Sequence changes in a minibinder against a PKD domain-containing protein

The starting design is an 89-residue helical minibinder set against a PKD domain-containing protein, or possibly one domain of it, from an Actinomycetes bacterium.

Target: MFKALSSMVLSMAIVFQGIIHAPPVHAAGCSKVGVQSGLLKHSGLVSGNTAKVCGRELWKLLPKPKIPKKPIVHASPVKKVNWKNEFSVTPDRPRIKLAGSTDLVPGNSLGFSSLAVRHTRNRMLLWYPTQVRFQPVSYLWSFGDGQTSADRDANHSWAESGTFTVRLTVNYSVKYRIIGKSAWVVLPGQIAANSLPVVVNVGQKTLTSSDLVRLVHWTCLQKPTAIGC

Starting design: MKEELREKLSEALDKFFKKKGVDMEKIFKDRGKKEEIRKKYKELGKNDEKKLASLFLEFLKKGEYEKAFAIMPFIPENLKQKAFEEALE

Computed backbone of the complex, before any changes:
């Protein structure tokens, strides 16, 4: 009995350590192991909610900048500007389309549609025009009442009155390409992008005439001494 | 809409590089010159985006790729897309 419990606790700890040991990419740069495309060595990674692309060029073939001997104009704002050897991009925040009012009563249904689409960001990596492409691969609706949906388009109703916050999370796969120099490079991992919240107000259910007849019939006819009779 | 524009830009870039055979490694004799060109045109891009975009198109048509690609980051995305398409015509 005690040995079995100790083994279960140790196994759970190992699983938690594995889950917690996500790659430490918070401050990480791109991998030094990359793809060589001509003089450019490049790589990319997913870090949190961003895609990062890095490049290095073999400088042995490039002329070094010369500093003019005639006038270094000390008042000149000209500084050597570092070539951008990396950039980061994020996918677009997904937008939501609503089909109906956000002011409901319990049992009313509200339709939600994801407007997230595949999209491309164009950037410069050093001298190289570079594309980063985000492809939606999965969806998660959170309706604020503990219920969820994985559908791209969802309908939802709330059983109880209250104020609920609806969010859409879209997961994107990510790939990049150095235009004219490389094939598409698929990055490991995905980026989750969250919509702006939608506030849904679910008010009190209005009693129907049938509900009022039932209340009167139950209380006054069956129990004439009940409150309100 | 915005996403469609970005896809059109990506397609235009791909077509331009294929048709013109652009090789970025061969465009600049002095890699440091890119930032000097950028500084020269940066204020124009802030003050008159349409004029800078017209220069960008002119550079693409004349094959002045050093200037074109140096200033490309200052060009609004919709004007970049149009310029690459027009330069192929």
């Amino acid at each position: 009995m005690f040995k079995a419990l100790s083994s279960m606790v140790l196994s759970m700890a190992i699983v938690f350590q594995g889950i917690i040991h996500a790659p430490p990419v918070h401050a990480a740069g791109c991998s030094k192991v990359g793809v060589q495309s001509g003089l450019l060595k490049h790589s990319g990674l997913v870090s949190g909610n961003t895609a990062k692309v890095c490049g290095r060029e073999l400088w042995k073939l490039l002329p070094k900048p010369k500093i003019p001997k005639k006038p270094i104009v000390h008042a000149s704002p000209v500084k050597k500007v570092n070539w951008k050897n990396e950039f980061s991009v994020t996918p677009d925040r997904p937008r939501i389309k609503l089909a109906g009012s956000t002011d409901l009563v319990p049992g009313n249904s509200l339709g939600f549609s994801s407007l997230a689409v595949r999209h491309t960001r164009n950037r410069m990596l050093l001298w190289y025009p570079t594309q980063v492409r985000f492809q939606p691969v999965s969806y998660l609706w959170s309706f604020g009442d503990g219920q969820t949906s994985a559908d791209r388009d969802a309908n939802h109703s709330w059983a109880e009155s209250g104020t609920f916050t609806v969010r859409l999370t879209v997961n994107y796969s990510v790939k990049y390409r150095i235009i004219g120099k490389s094939a598409w490079v698929v990055l490991p991992g995905q980026i989750a992008a969250n919509s702006l919240p939608v506030v849904v107000n679910v008010g009190q259910k209005t009693l129907t005439s049938s509900d009022l007849v039932r209340l009167v019939h139950w209380t006054c006819l069956q129990k004439p001494t009940a409150i309100g009779c | 809409m915005k996403e469609e524009l970005r896809e059109k830009l990506s397609e235009a870039l791909d077509k331009f590089f294929k048709k013109k055979g652009v090789d970025m490694e061969k465009i600049f004799k002095d890699r440091g010159k890119k930032e000097e060109i950028r500084k020269k045109y940066k204020e124009l891009g802030k003050n008159d985006e349409k004029k800078l975009a017209s220069l960008f198109l002119e550079f693409l048509k004349k094959g002045e790729y050093e200037k074109a690609f140096a200033i490309m980051p200052f060009i609004p995305e919709n004007l970049k897309q149009k310029a690459f398409e027009e330069a192929l015509e």

All structures and outcomes here are model predictions, untested by experiment.

The binder's first helix runs along target residues 117 to 122, with Glu7 pairing with target Arg118 and Arg133, and Glu14's predecessor in sequence, Leu13, resting on target Ile179. Binder Asp14 pairs with target Arg177. The following loop brings Met24, Glu25 and Phe28 against a patch around target Trp127, Tyr128 and Pro129, and the second helix also reaches that tryptophan. Every change is made in the binder and judged against the reference, the best design so far.

Design 1. Glu25Leu is predicted to bind worse. In the binder's loop, Glu25 forms a salt bridge with target Lys181 and a hydrogen bond to the backbone of target Leu39. A leucine side chain can supply neither, which may explain why the variant has no reliable pose.

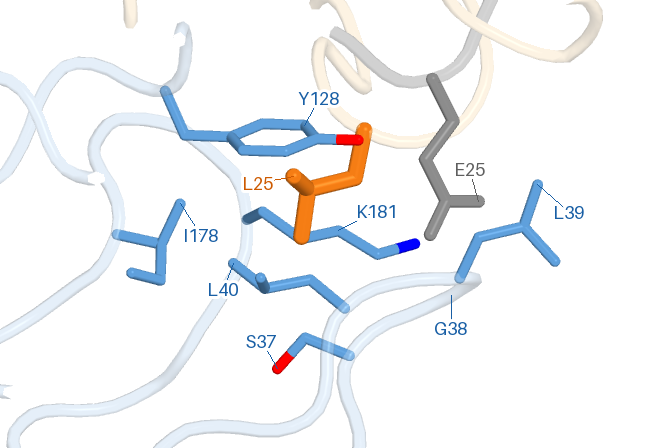
Glu25Leu near target Leu39, Tyr128 and Lys181, with the old side chain gray, the new one orange and target residues blue. Dashes in these pictures mark polar contacts in a single prediction; the text goes by what most predictions agree on, which may be fewer bonds.

Design 2. Predicted affinity is lower with Phe28Leu. This loop phenylalanine lies against target Trp127, and the model cannot confidently place the variant. Leucine is still hydrophobic, so the size or flat face of the ring probably matters.

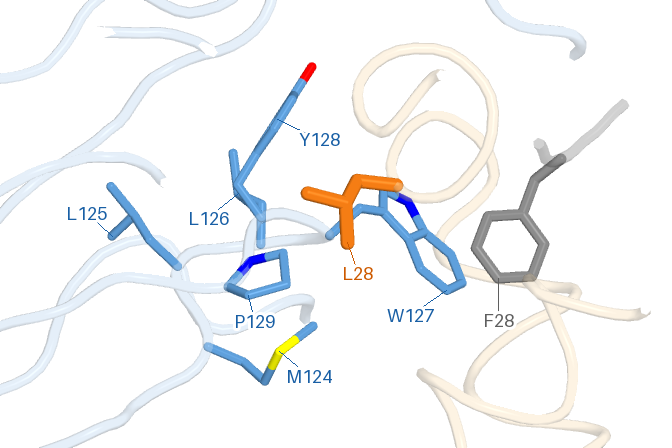
Phe28Leu, overlaid on the earlier pose, with target Trp127, Tyr128 and Pro129.

Design 3. Glu3Asp + Asp14Pro is expected to hurt, and the binding mode becomes uncertain. In the reference, Glu3 touches target Val117 and His119, while Asp14 pairs with target Arg177. Proline removes that charge and tends to break helices, making it the likelier cause, although neither change is tested alone.

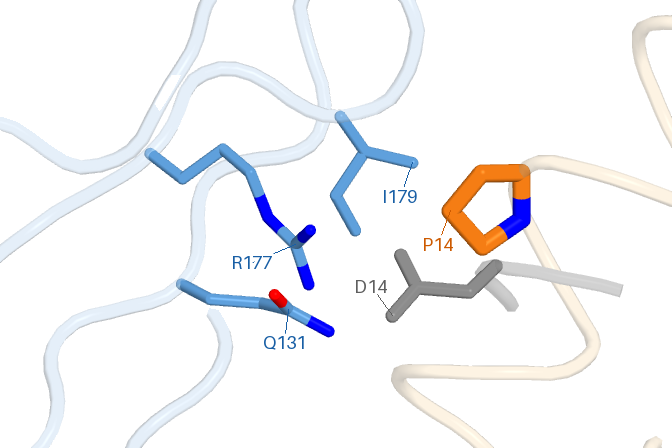
Asp14Pro, overlaid on the earlier pose, with target Gln131, Arg177 and Ile179.

Design 4. Leu13Ile + Asp14Glu + Glu25Asp is predicted to boost binding greatly. Ile13 keeps the contact with target Ile179 and adds target Pro129, while Glu14 preserves the salt bridge to target Arg177. Asp25 retains the links to target Lys181 and the Leu39 backbone and now hydrogen bonds to target Tyr128. Some first-helix contacts with target Thr120 are lost. The gain may come from a closer fit with the same chemistry, but cannot be assigned to one change. All three carry forward in the new reference.

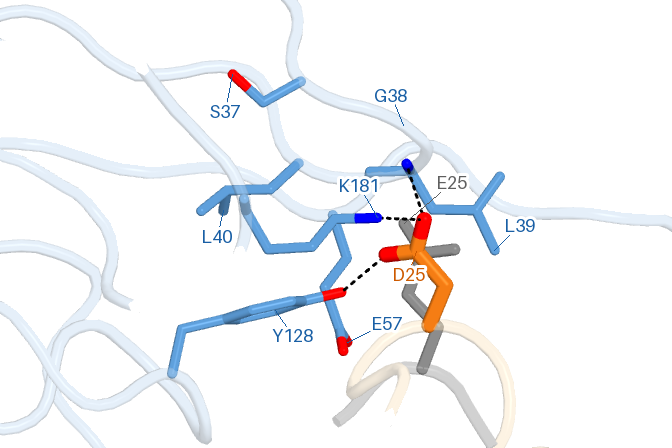
Glu25Asp with target Leu39, Tyr128 and Lys181.

Design 5. Arg31Trp + Pro73Arg is predicted to bind far worse, with no dependable pose. Arg31, in the second helix, pairs with target Glu57, and Pro73, in the fourth, rests on target Trp83. The changes remove charge from a salt bridge and add it at a nonpolar contact, so either could be responsible.

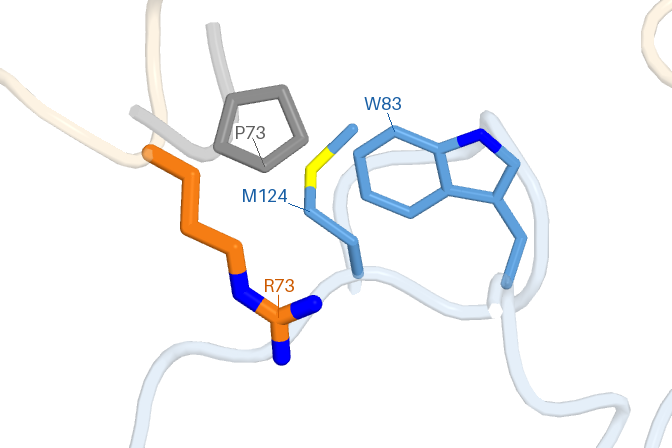
Pro73Arg, overlaid on the earlier pose, with target Trp83 and Met124.

Design 6. Arg31Trp alone is predicted to be very harmful, again leaving the placement unresolved. Tryptophan cannot pair with target Glu57, and its rigid bulk may fit poorly where arginine can bend. This change suffices for a large loss, so design 5 says little about Pro73Arg.

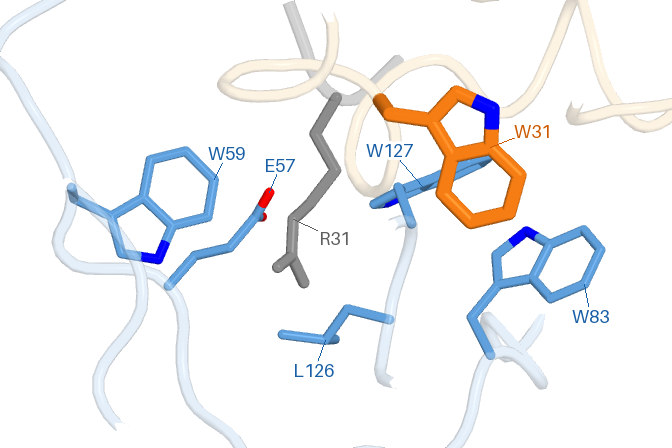
Arg31Trp, overlaid on the earlier pose, with target Glu57, Trp59 and Trp127.

Design 7. With Phe17Ile + Asp30Leu, predicted affinity is much lower. Phe17, in the first helix, covers target Pro129 and Ile179, whereas isoleucine only grazes Ile179. Loop residue Asp30 brushes target Leu62, and its replacement makes no lasting contact. The binder shifts, losing the salt bridge from its Asp23 to target Lys181 and the packing of its Met24 on target Trp127. Which change drives this is unclear.

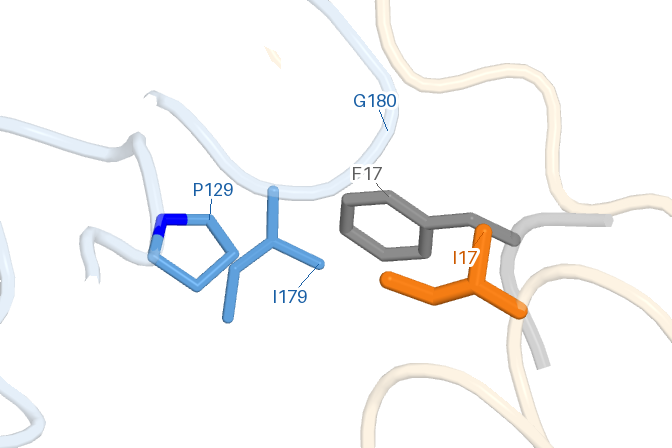
Phe17Ile with target Pro129, Ile179 and Gly180.

Design 8. Phe17Ile + Arg31Trp + Pro73Arg is expected to hurt badly. The model finds no convincing arrangement to replace the reference's contacts with target Pro129, Ile179, Glu57 and Trp83. Arg31Trp could account for this by itself, and the other changes do not rescue it.

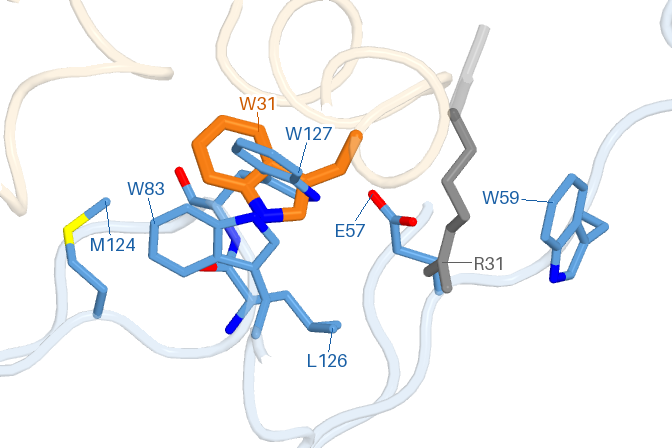
Arg31Trp, overlaid on the earlier pose, with target Glu57, Leu126 and Trp127.

Design 9. Met24Leu + Arg31Trp + Pro73Arg is predicted to diminish binding sharply, and its pose is uncertain. Binder Met24 spans target Trp127, Tyr128 and Pro129. Branched leucine might follow that surface less well, but Arg31Trp masks any effect it has.

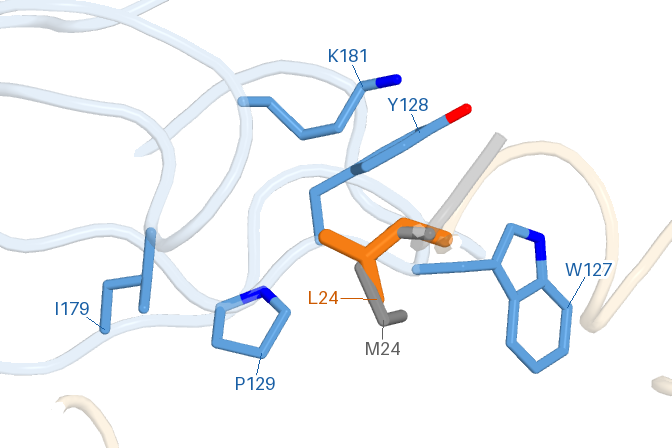
Met24Leu with target Trp127, Tyr128 and Pro129.

Design 10. Met24Phe + Asp25Glu + Lys34Leu is predicted to bind much worse, without a trustworthy pose. Phenylalanine stiffens the side chain facing target Trp127, and glutamate lengthens the one bonded to target Tyr128. Leucine removes a second-helix salt bridge that Lys34 makes with target Glu57 in this reference. The starting design accommodates Glu25, which points tentatively to the other changes.

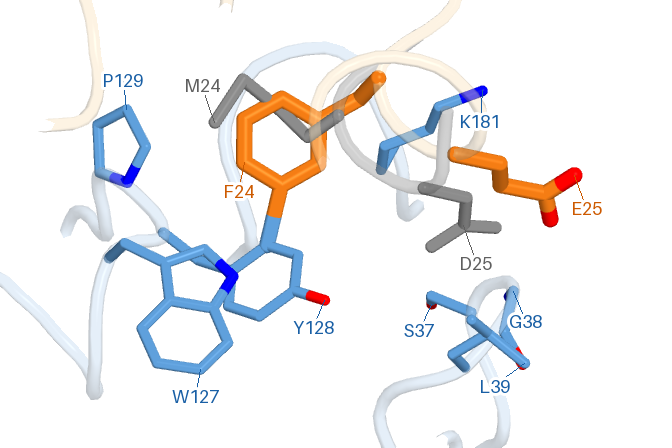
Asp25Glu and Met24Phe with target Leu39, Trp127, Tyr128 and Lys181.

Design 11. Predicted affinity is far lower for Glu7Lys + Phe17Gly + Glu77Asp, which the model cannot place securely. Binder Glu7 hydrogen bonds to target Thr120 and pairs with target Arg133, so lysine probably turns attraction into repulsion. Glycine also removes the ring over target Pro129 and may loosen the helix. Glu77, in the fifth helix, has only a marginal contact with target Asn122. These effects cannot be separated.

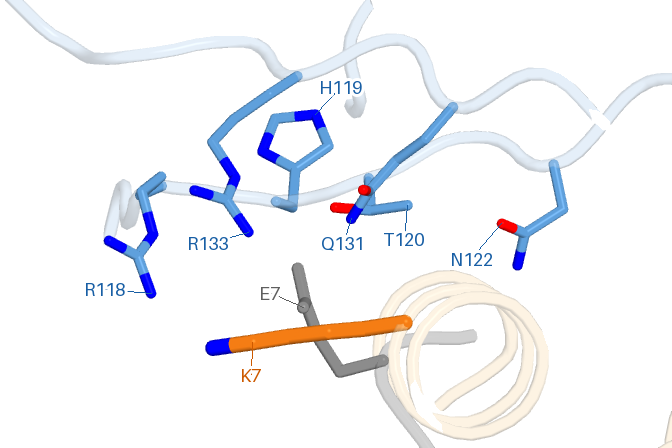
Glu7Lys, overlaid on the earlier pose, with target Arg118, Thr120 and Arg133.

Design 12. Glu7Pro is expected to hurt severely. Proline holds none of the glutamate's contacts with target Thr120 and Arg133. The binder moves, and its Arg6 loses the salt bridge to target Asp92. Loss of the acid and distortion of the helix probably both contribute.

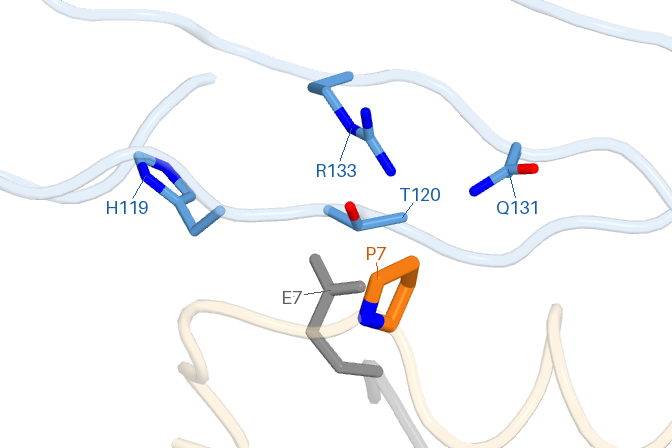
Glu7Pro with target Thr120, Gln131 and Arg133.

Design 13. Arg6Gly is predicted to be helpful. This first-helix arginine pairs with target Asp92 and contacts target Thr120, but also lies near the like charge of target Arg121. Glycine keeps only the backbone hydrogen bond to target Asn122, and binder Glu7 regains its salt bridge with target Arg118. Relief of repulsion or crowding seems to outweigh the lost contacts. This becomes the reference.

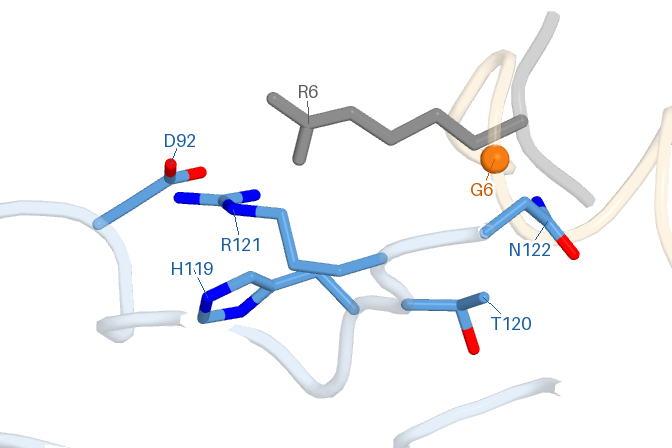
Arg6Gly with target Asp92, Thr120, Arg121 and Asn122.

Design 14. Glu4Asn + Leu9Glu is predicted to diminish binding. Both are in the first helix, where position 4 goes from no stable contact to brushing target Arg118, and position 9 touches target Asn122 before and after. The contacts do not explain the loss, though a charge replacing leucine could disturb the binder's own packing.

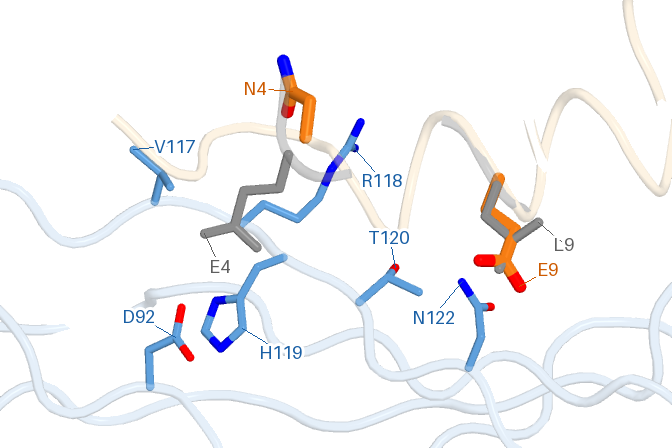
Leu9Glu and Glu4Asn with target Arg118, Thr120 and Asn122.

Design 15. Gly6Leu + Ser10Gln + Lys34Arg is predicted to be highly harmful, and no clear pose emerges. Binder Gly6 and Ser10 both hydrogen bond to target Asn122, while Lys34 now lies on target Trp83 and Trp127. Every replacement is larger, and crowding near Asn122 is a plausible but unisolated cause.

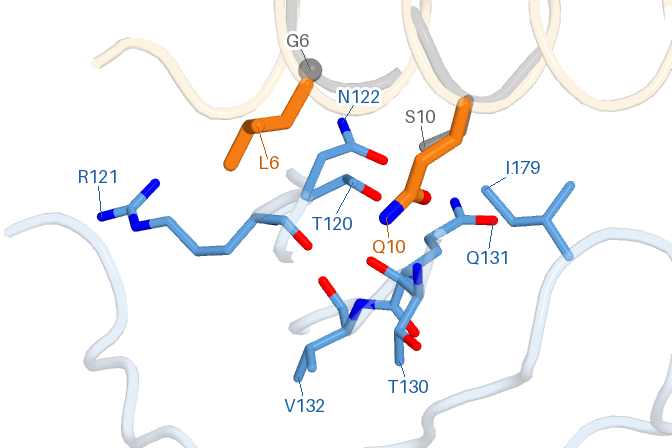
Ser10Gln and Gly6Leu, overlaid on the earlier pose, with target Arg121, Asn122 and Gln131.

Design 16. Asp25Glu + Glu35Arg is predicted to be harmless, leaving binding about the same. Glu25 keeps the bonds to target Lys181 and the Leu39 backbone but loses the one to target Tyr128. In the second helix, Arg35 gives up the glutamate's contacts with target Asn82 and Trp83. Either acid therefore seems workable at position 25. The reference stays, with Asp25 and Glu35.

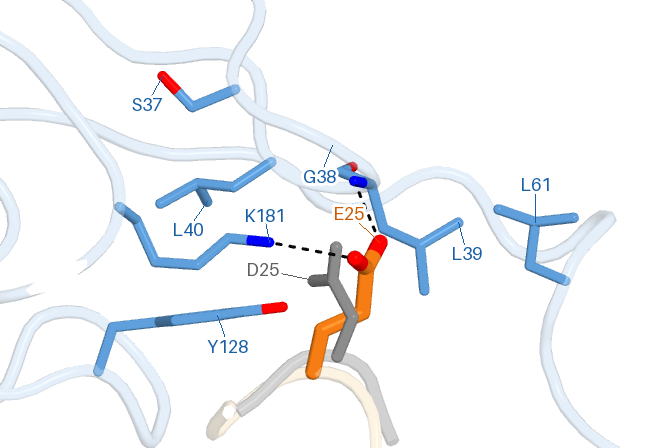
Asp25Glu with target Leu39, Tyr128 and Lys181.

Design 17. Phe17Val + Lys34Met is predicted to bind better. Valine gives up the ring's packing on target Pro129 and Ile179, while methionine lies on target Leu126 and Trp127 instead of Trp83 and Trp127. The binder shifts: its Glu14 touches target Ile179, its Arg38 bonds to the target Leu126 backbone and its Pro73 meets target Met124, although its Asp23 leaves target Lys181. An uncharged, flexible chain plausibly suits this hydrophobic patch, but the credit belongs to the pair. Both changes are kept.

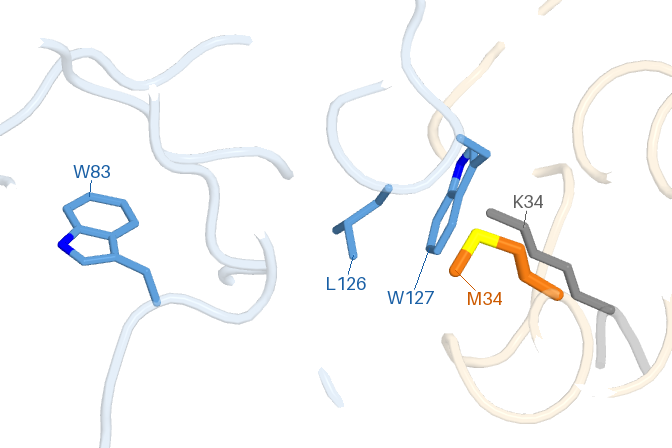
Lys34Met with target Trp83, Leu126 and Trp127.

Design 17 is the best overall and is predicted, with a confidently modelled interface, to bind far better than the start. It carries Arg6Gly + Leu13Ile + Asp14Glu + Phe17Val + Glu25Asp + Lys34Met.

Final design: MKEELGEKLSEAIEKFVKKKGVDMDKIFKDRGKMEEIRKKYKELGKNDEKKLASLFLEFLKKGEYEKAFAIMPFIPENLKQKAFEEALE

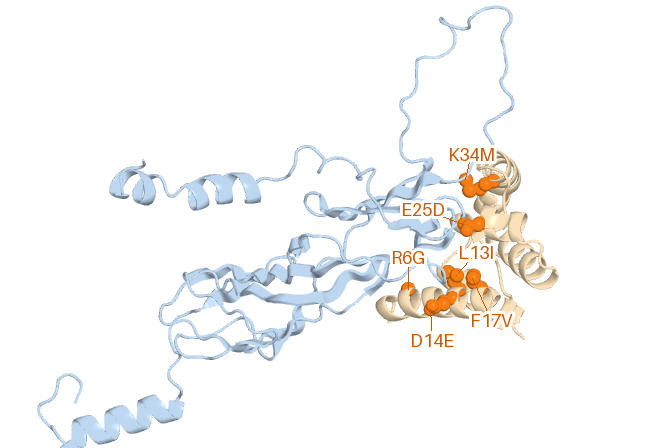
The final complex, with the target pale blue, the binder pale orange and side chains that differ from the start as orange spheres.

For this target, the predictions favor acids at binder position 7, facing target Arg118 and Arg133, at 14, facing target Arg177, and at 25, between target Lys181 and the Leu39 backbone. They also favor hydrophobic cover for the target's stretch from Met124 to Pro129, supplied by binder Ile13, Met24, Phe28, Met34, Phe69, Met72 and Pro73. Near target Asn122, glycine is preferred to arginine at binder position 6, and a small polar serine at 10 appears suitable. Binder position 31 prefers arginine to tryptophan, even though it ends up against target Leu126 rather than paired with Glu57. Position 17 needs no aromatic ring, at least alongside Met34.

The changes that the predictions most clearly disfavor are proline at binder position 7, leucine at 25 or 28, and tryptophan at 31. Proline at 14, lysine at 7, glutamate at 9 and larger side chains at 10 also merit caution, though they are seen only in combinations.